Designing a nanobody against the ribosomal silencing factor RsfS

A protein surface that mixes aromatic rings and leucines with acidic side chains poses a chemical problem: a binder must cover the greasy parts without stranding charged groups away from water. The site considered here, on the ribosomal silencing factor RsfS from Amylolactobacillus, was such a surface. Each verdict on binding is a prediction from a modelled interface, so structures and outcomes alike were computed, not measured.

The target sequence was: MNSKDLLKLIVGAVDEKHGEEIIVYDMRGISILSDYVVITNGNSNRQAHAITENVSEKLKEVNYYDFNIEGNKDSNWLLIDAKEVLVNVFTDEAREFYGLEKLWSDAKEIPVAELVD

The starting nanobody was: QVQLVESGGGLVQAGGSLRLSCAASGSTSGINAMGWYRQAPGKQREVVATSFRSRILGYADSVKGRFTISRDNDKNTVDLQMNNLKPEDTADYYCRAVQSISPDDFYDYWGQGTQVTVSS

The two are predicted to dock like this:
Amino acid sequence: MNSKDLLKLIVGAVDEKHGEEIIVYDMRGISILSDYVVITNGNSNRQAHAITENVSEKLKEVNYYDFNIEGNKDSNWLLIDAKEVLVNVFTDEAREFYGLEKLWSDAKEIPVAELVD
Amino acid sequence: QVQLVESGGGLVQAGGSLRLSCAASGSTSGINAMGWYRQAPGKQREVVATSFRSRILGYADSVKGRFTISRDNDKNTVDLQMNNLKPEDTADYYCRAVQSISPDDFYDYWGQGTQVTVSS
């Protein structure tokens, strides 16, 4: 599975659980740490956890086990490290407070509509 | 409360290296994000590199390939190895930590800063 197919699977899983304000950065040629960065939020830590769990389940369904999750059901920021795709799932308030998007302000954004068809 | 203390700044010639260190002390449970920021004279403070728990999240474009952030969660330290330094890297460097114990609590801590001067 190439990194673009992995990205589509992940964004589909985020969208299925109603991840809000999904942003996808194309990091290829910019960073060696990942090919893509996904940022989204839920309206609560419960929804953020539900989004994260759905991503985990979709990855397992296609026999992709090479990922790690940082955070738990009480976290306001969950990280899914799927190597080539890095997924950040925040609560609304945490997304604004951490300001993580400033780190990737120079990256090209991929329209979500291209990923969820 | 959390206190952040930076060290390792100084004067260095272009092409040289420095290692900055930041140690967190006090009530450090729940520190999730730690990173390095810098502010050059007359400019806004900018992110240099940041981490979340055990994961390095990224670097500013201007420092990629030259700077390496590393984090030791047992010692509550975050270091910045700066190689191939350029005059434009001259700035005050600040350590930042964000602590969150519950979903609703956010505490933002900054060090006093350490000055890095890169001569041509």

Numbering runs sequentially along each chain, without an antibody scheme. At the start, the binder's CDR2 loop lay across target strands bearing E70, W77, L79 and D81, while CDR3 met target N76 and a helix bearing F97 and Y98. Each candidate carried one or two swaps in the parent, the best design up to that point. Swapped residues always belong to the binder.

The first candidate combined F52->I and F106->N. In CDR2, F52 had rested against target E70, W77 and L79, while F106 in CDR3 had covered target N76, E93, A94, F97 and Y98. The pair was predicted to be strongly deleterious. No reliable pose emerged. Removing both rings probably cost much nonpolar contact, though their shares could not be separated.

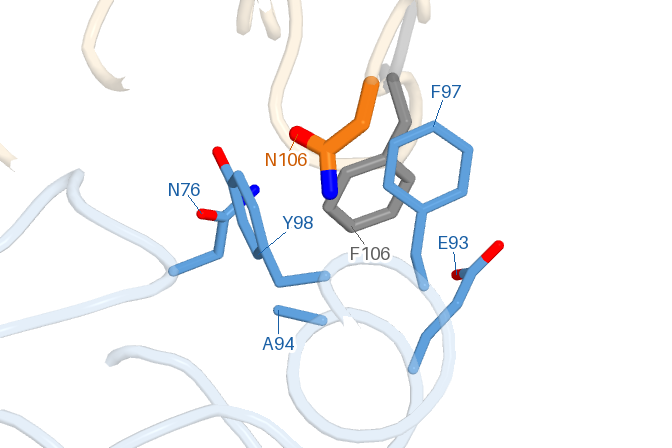
F106->N laid onto the parent's pose near target N76, F97 and Y98, with the old side chain gray, the new one orange and target residues blue. Dashes in these pictures mark polar contacts in a single prediction; the text counts only contacts that most of the models share.

V98->S and F106->Y both altered CDR3, where the valine and the phenylalanine shared target F97 and Y98. This candidate was computed to be unfavorable, and its placement was uncertain. Each swap brought a hydroxyl toward an aromatic patch, where burial without a hydrogen-bond partner may have been costly.

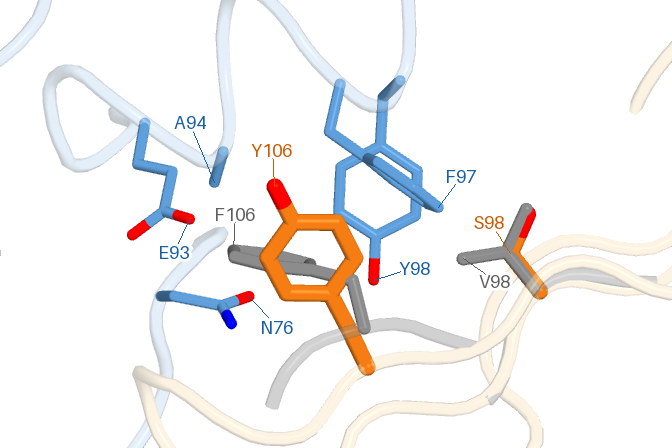
V98->S and F106->Y laid onto the parent's pose beside target N76, E93, A94, F97 and Y98.

F52->I was next paired with S54->D. Both original CDR2 residues touched target E70, the serine through a hydrogen bond. The prediction was strongly deleterious, with no dependable model of the complex. An aspartate could have repelled target E70, and isoleucine could have fitted target W77 less well than a flat ring did.

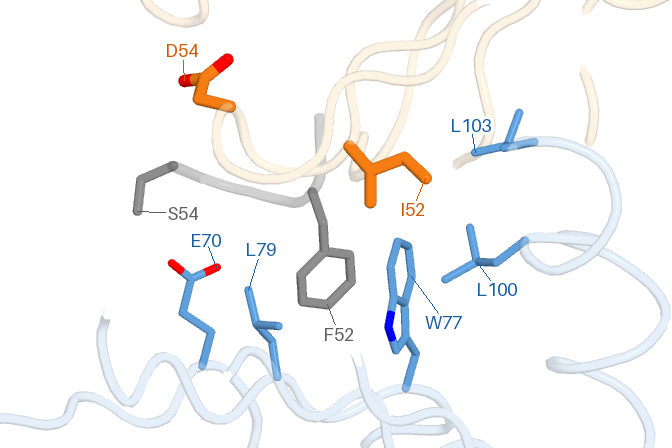
F52->I and S54->D with target E70, W77, L79, L100 and L103.

Y59->G removed a side chain at the end of CDR2 that only grazed target L103. It was computed to be highly unfavorable and left the pose unresolved. So slight a contact did not explain the loss; the tyrosine may have supported the nanobody's own structure, which glycine would loosen.

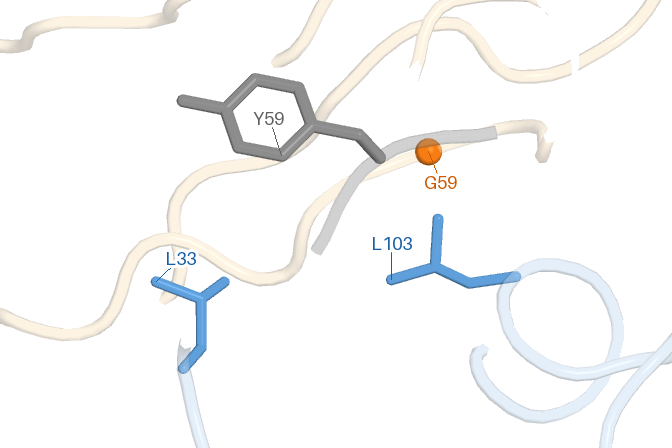
Y59->G laid onto the parent's pose near target L33 and L103.

In CDR3, S100->D replaced a serine that hydrogen-bonded to target N76. The swap was predicted to be neutral. Aspartate only brushed target N76 and Y98, and binder P103 lost its contact with target N45 and its backbone bond to N76. These interactions apparently contributed little in this parent, or their loss was offset.

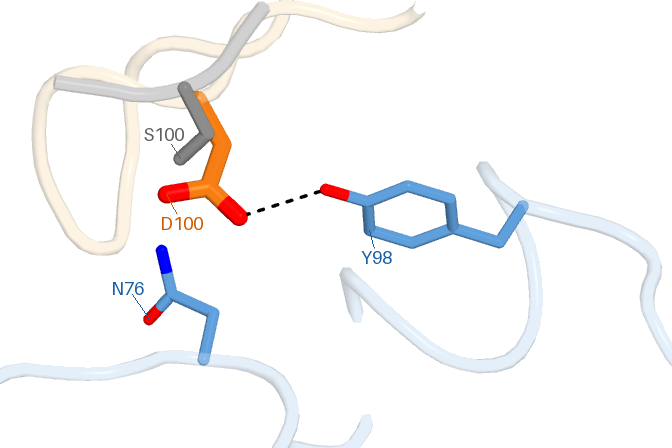
S100->D beside target N76 and Y98.

S100->G took away the same serine's side chain, next to target N76. This change was computed to be unfavorable, and no trustworthy pose was obtained. Because aspartate had given up the hydrogen bond without penalty, extra flexibility in the loop seemed the likelier cause.

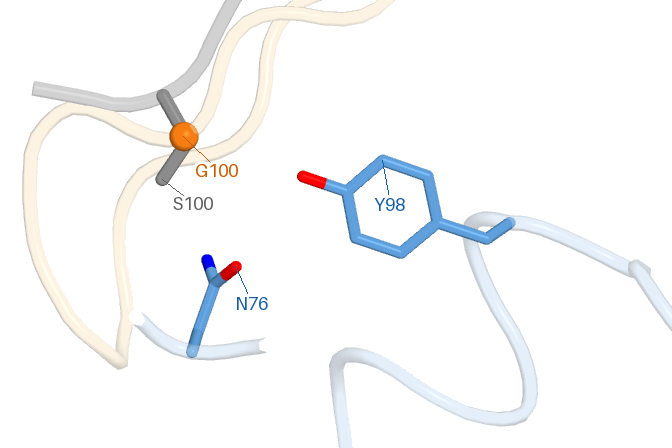
S100->G beside target N76 and Y98.

F106->P changed only the CDR3 ring that lay against target N76 and the helix from E93 to Y98. The calculation rated it strongly deleterious and could not place the binder securely. Proline offers far less surface and restricts the backbone, so both packing and loop shape may have suffered.

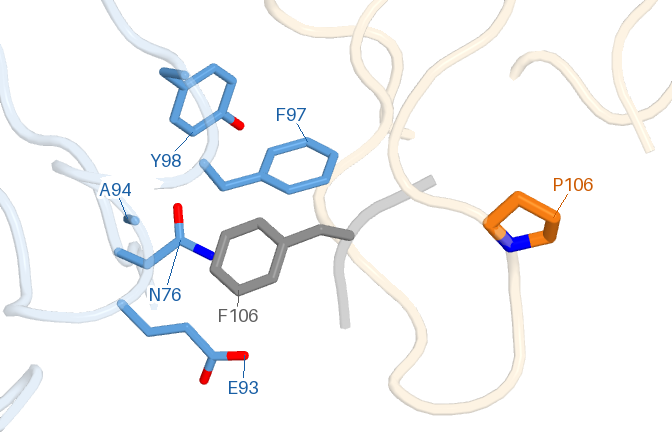
F106->P laid onto the parent's pose among target N76, E93, A94, F97 and Y98.

I56->M and L57->F altered neighbors in CDR2. I56 had scarcely reached target L33, whereas L57 sat on target W77, L79 and L100. Together they were predicted to be beneficial, and this candidate became the parent. M56 now lay against target W77, L79, L86 and N88, while F57 met target L33. Binder N32 in CDR1 also gained contact with target W77 and a hydrogen bond to Y98, although binder F52 and R55 left target L79. The neighbors had roughly traded roles, suggesting that a rearranged loop covered the hydrophobic strands better.

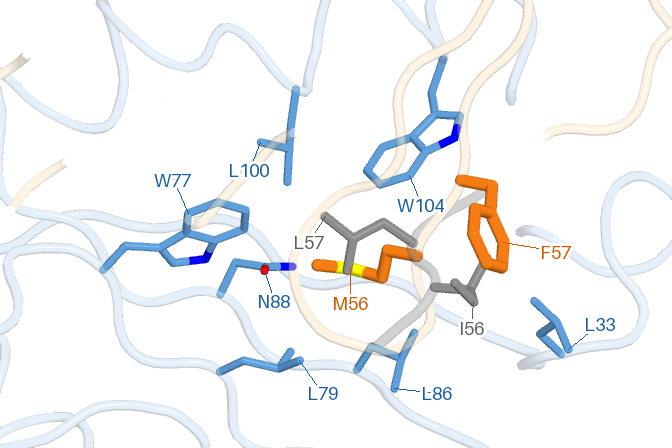
I56->M and L57->F with target L33, W77, L79, L86, N88, L100 and W104.

M56->P and S100->Q then replaced the methionine on those strands and the serine bonded to target N76. The result was computed to be unfavorable. The pose shifted, and P56 made no lasting contact, although Q100 bonded to the backbone of target D74 and N76. Those polar bonds probably could not repay the lost packing, which included binder F52 leaving target L100 and L103.

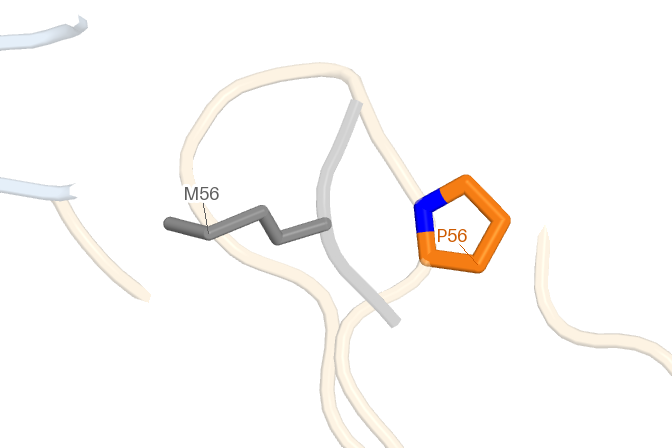
M56->P with the parent laid onto the new pose and no target residue close enough to draw.

Another candidate carried R53->K and Y59->F. In this parent, R53 lay along target E70, W77 and L79 and bonded to the W77 backbone, while Y59 skimmed target L103. The combination was predicted to be deleterious. Both replacements kept those contacts, but binder S54 lost its backbone bond to target E70, and binder R55 lost its packing against target D81. Even conservative swaps may therefore have disturbed nearby parts of the loop.

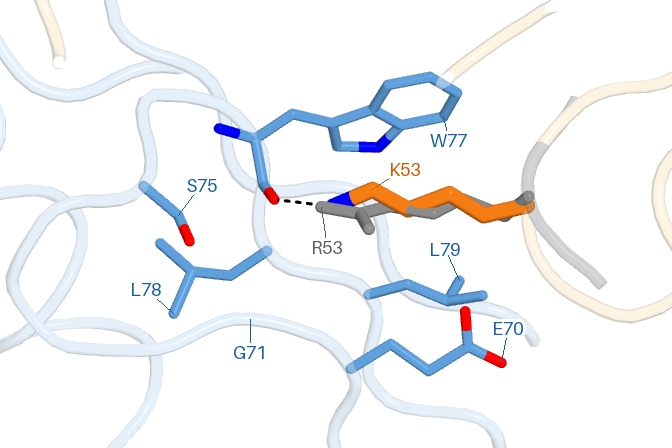
R53->K among target E70, G71, S75, W77, L78 and L79.

G58->R put a long, charged side chain where CDR2 had made only glancing contact with target L103 and W104. It was computed to be strongly unfavorable, and no convincing pose remained. Arginine was plausibly too large or too polar for this hydrophobic corner.

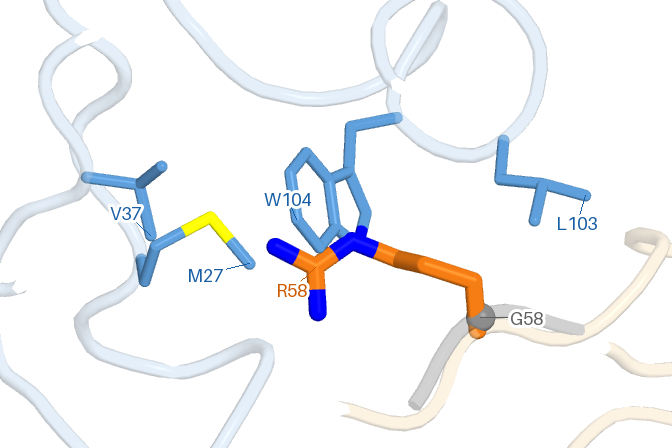
G58->R laid onto the parent's pose near target M27, V37, L103 and W104.

M56->I and G58->V changed the same glycine along with the methionine that covered target W77, L79, L86 and N88. This pair was computed to be favorable and was carried forward. The restored I56 reached target W104, and V58 settled against target L103, while binder F57 eased away from target L33. A compact nonpolar group at 58 may have filled space that glycine left empty, but neither swap was tested alone.

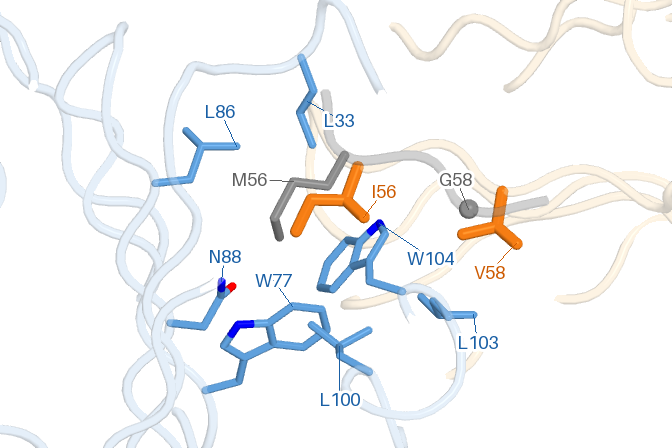
M56->I and G58->V with target L33, W77, L86, N88, L100, L103 and W104.

V98->M lengthened the CDR3 residue facing target F97 and Y98. Predicted to be beneficial, it joined the parent. Methionine kept both aromatic partners. Binder A33 regained contact with target Y98 as binder F52 lost it, binder S100 added a hydrogen bond to that tyrosine, and binder I56 reached target L86. The flexible side chain probably fitted the rings better and let the surrounding loops settle.

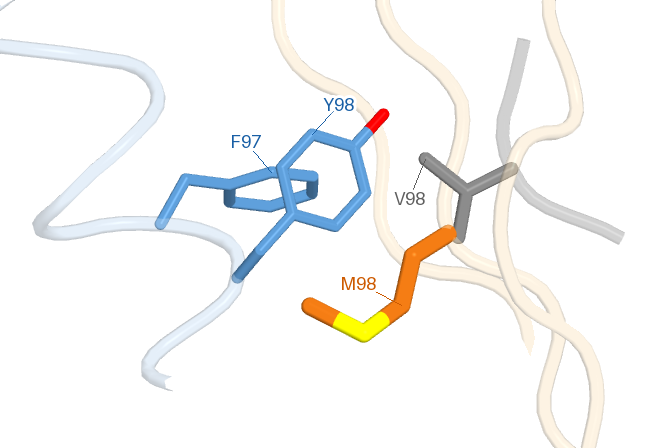
V98->M against target F97 and Y98.

F52->E exchanged a ring, by then nestled among target W77, L100 and L103, for an acid. The swap was predicted to be severely deleterious and gave no credible pose. A carboxylate there would probably have lost its water without finding a countercharge, besides giving up aromatic packing.

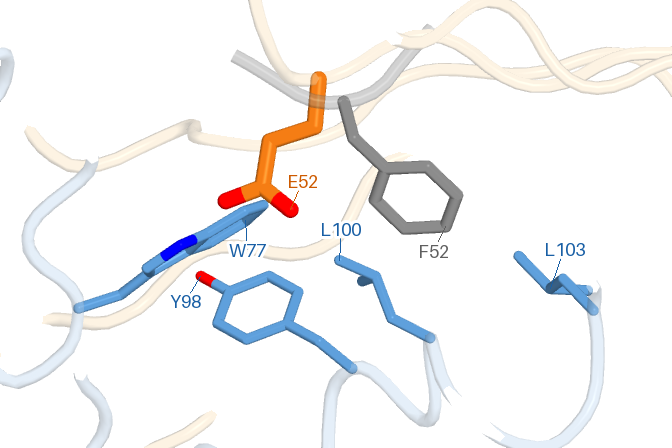
F52->E laid onto the parent's pose among target W77, Y98, L100 and L103.

S100->V was combined with F106->Y. The serine had bonded to target N76 and Y98, and the phenylalanine had touched target N76, E93, A94 and F97. The computed effect was strongly unfavorable. V100 made nonpolar contacts in place of the serine's bonds, and Y106 bonded to target N76, but binder S102 and S54 lost their backbone bonds to target N76 and E70, respectively. A disrupted polar network was a plausible cause.

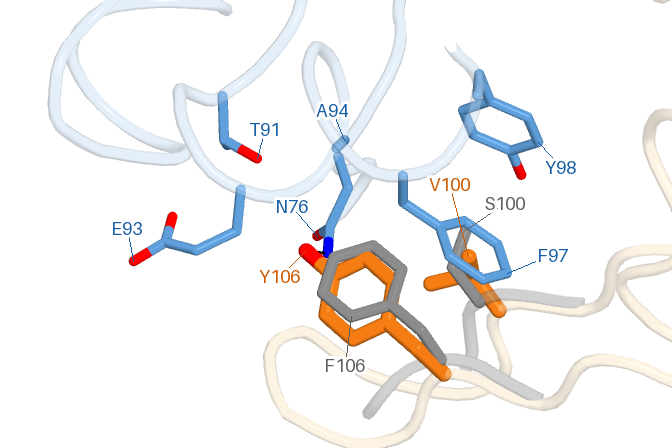
S100->V and F106->Y with target N76, T91, E93, A94, F97 and Y98.

F106->Y, at the same helix contact, was also tried with F57->S, which removed a ring lightly touching target L33. This candidate was predicted to be deleterious. S57 had no persistent partner. Y106 bonded to target N76 and the A94 backbone, and binder R53 formed a salt bridge with target E70, while binder S54 lost its backbone bond there. The added polar contacts may not have repaid the cost of shedding water, or F57 may have helped shape CDR2.

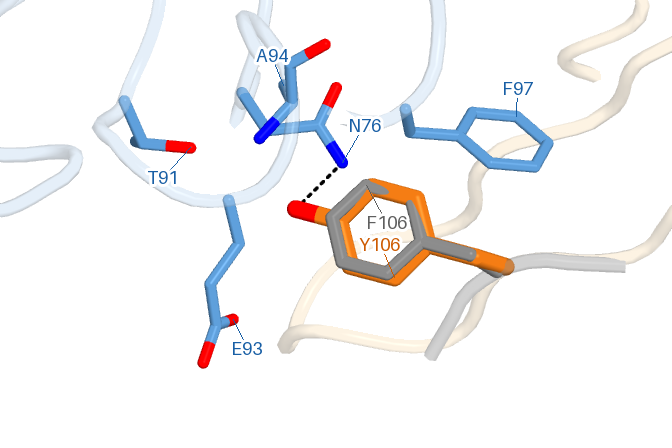
F106->Y beside target N76, T91, E93, A94 and F97.

R55->S and Y107->T came next. In CDR2, R55 had formed a salt bridge with target D81 and bonded to the backbone of target L33 and K83; Y107 in CDR3 had just reached target F97. The pair was computed to be unfavorable. S55 managed a hydrogen bond to target D81, and T107 remained marginal. Losing arginine's charge and reach was the likelier explanation, though it was not isolated.

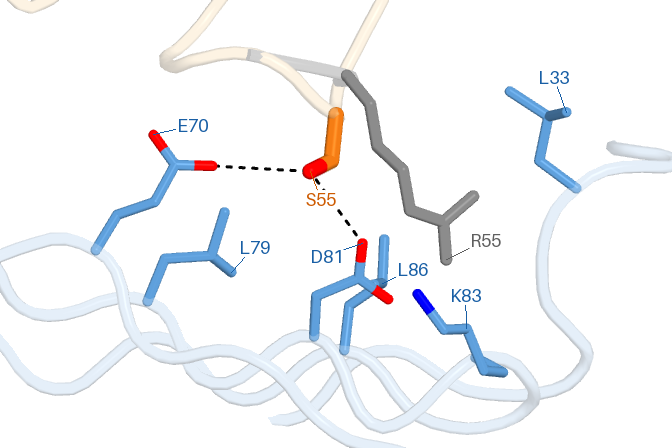
R55->S with target L33, E70, L79, D81, K83 and L86.

I56->R and V58->F enlarged two CDR2 residues, the first resting on target L79, L86 and W104 and the second on target L103 and W104. They were predicted to be strongly deleterious, and the binder's position could not be established. Buried charge at 56, crowding at 58, or both could have been responsible.

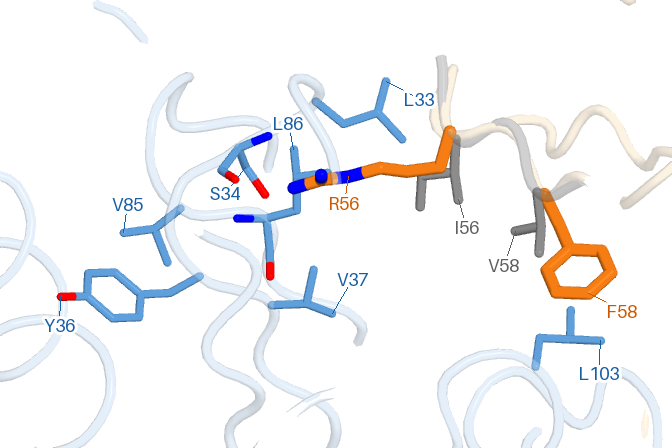
I56->R and V58->F laid onto the parent's pose near target L33, Y36, V37, L86 and L103.

The best design overall was the parent produced by V98->M, whose predicted binding was far more favorable than that of the start. It retained L57->F, G58->V and V98->M, with position 56 back at isoleucine.

Its sequence was: QVQLVESGGGLVQAGGSLRLSCAASGSTSGINAMGWYRQAPGKQREVVATSFRSRIFVYADSVKGRFTISRDNDKNTVDLQMNNLKPEDTADYYCRAMQSISPDDFYDYWGQGTQVTVSS

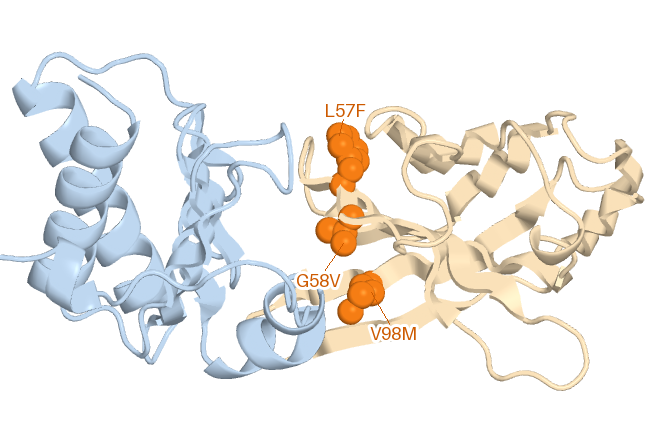
The final complex, with the target pale blue, the binder pale orange and the side chains that differ from the start as orange spheres.

Against this target, the predictions favored closely fitted hydrophobic side chains in two areas. In CDR2, that meant phenylalanine at 52 against target W77, L100 and L103, with moderately sized aliphatic residues at 56 and 58 toward target L79, L86, L103 and W104. Binder F57 accompanied these gains but made little direct contact. In CDR3, it meant methionine at 98 against target F97 and Y98, and phenylalanine at 106 along the same helix.

Around those patches, the favored design kept polar partners: binder R53 for the target W77 backbone, S54 for target E70, R55 for target D81, and S100 for target N76 and Y98, although aspartate at 100 was tolerated in the starting design. The predictions argued against charge at binder positions 52 and 58, and probably 56, against glycine at 59 or 100, and against proline at 106. Tyrosine at 106 appeared only in unfavorable candidates, always with another swap. Extra hydrogen bonds were not enough to improve predicted binding when existing packing or backbone bonds were lost alongside them.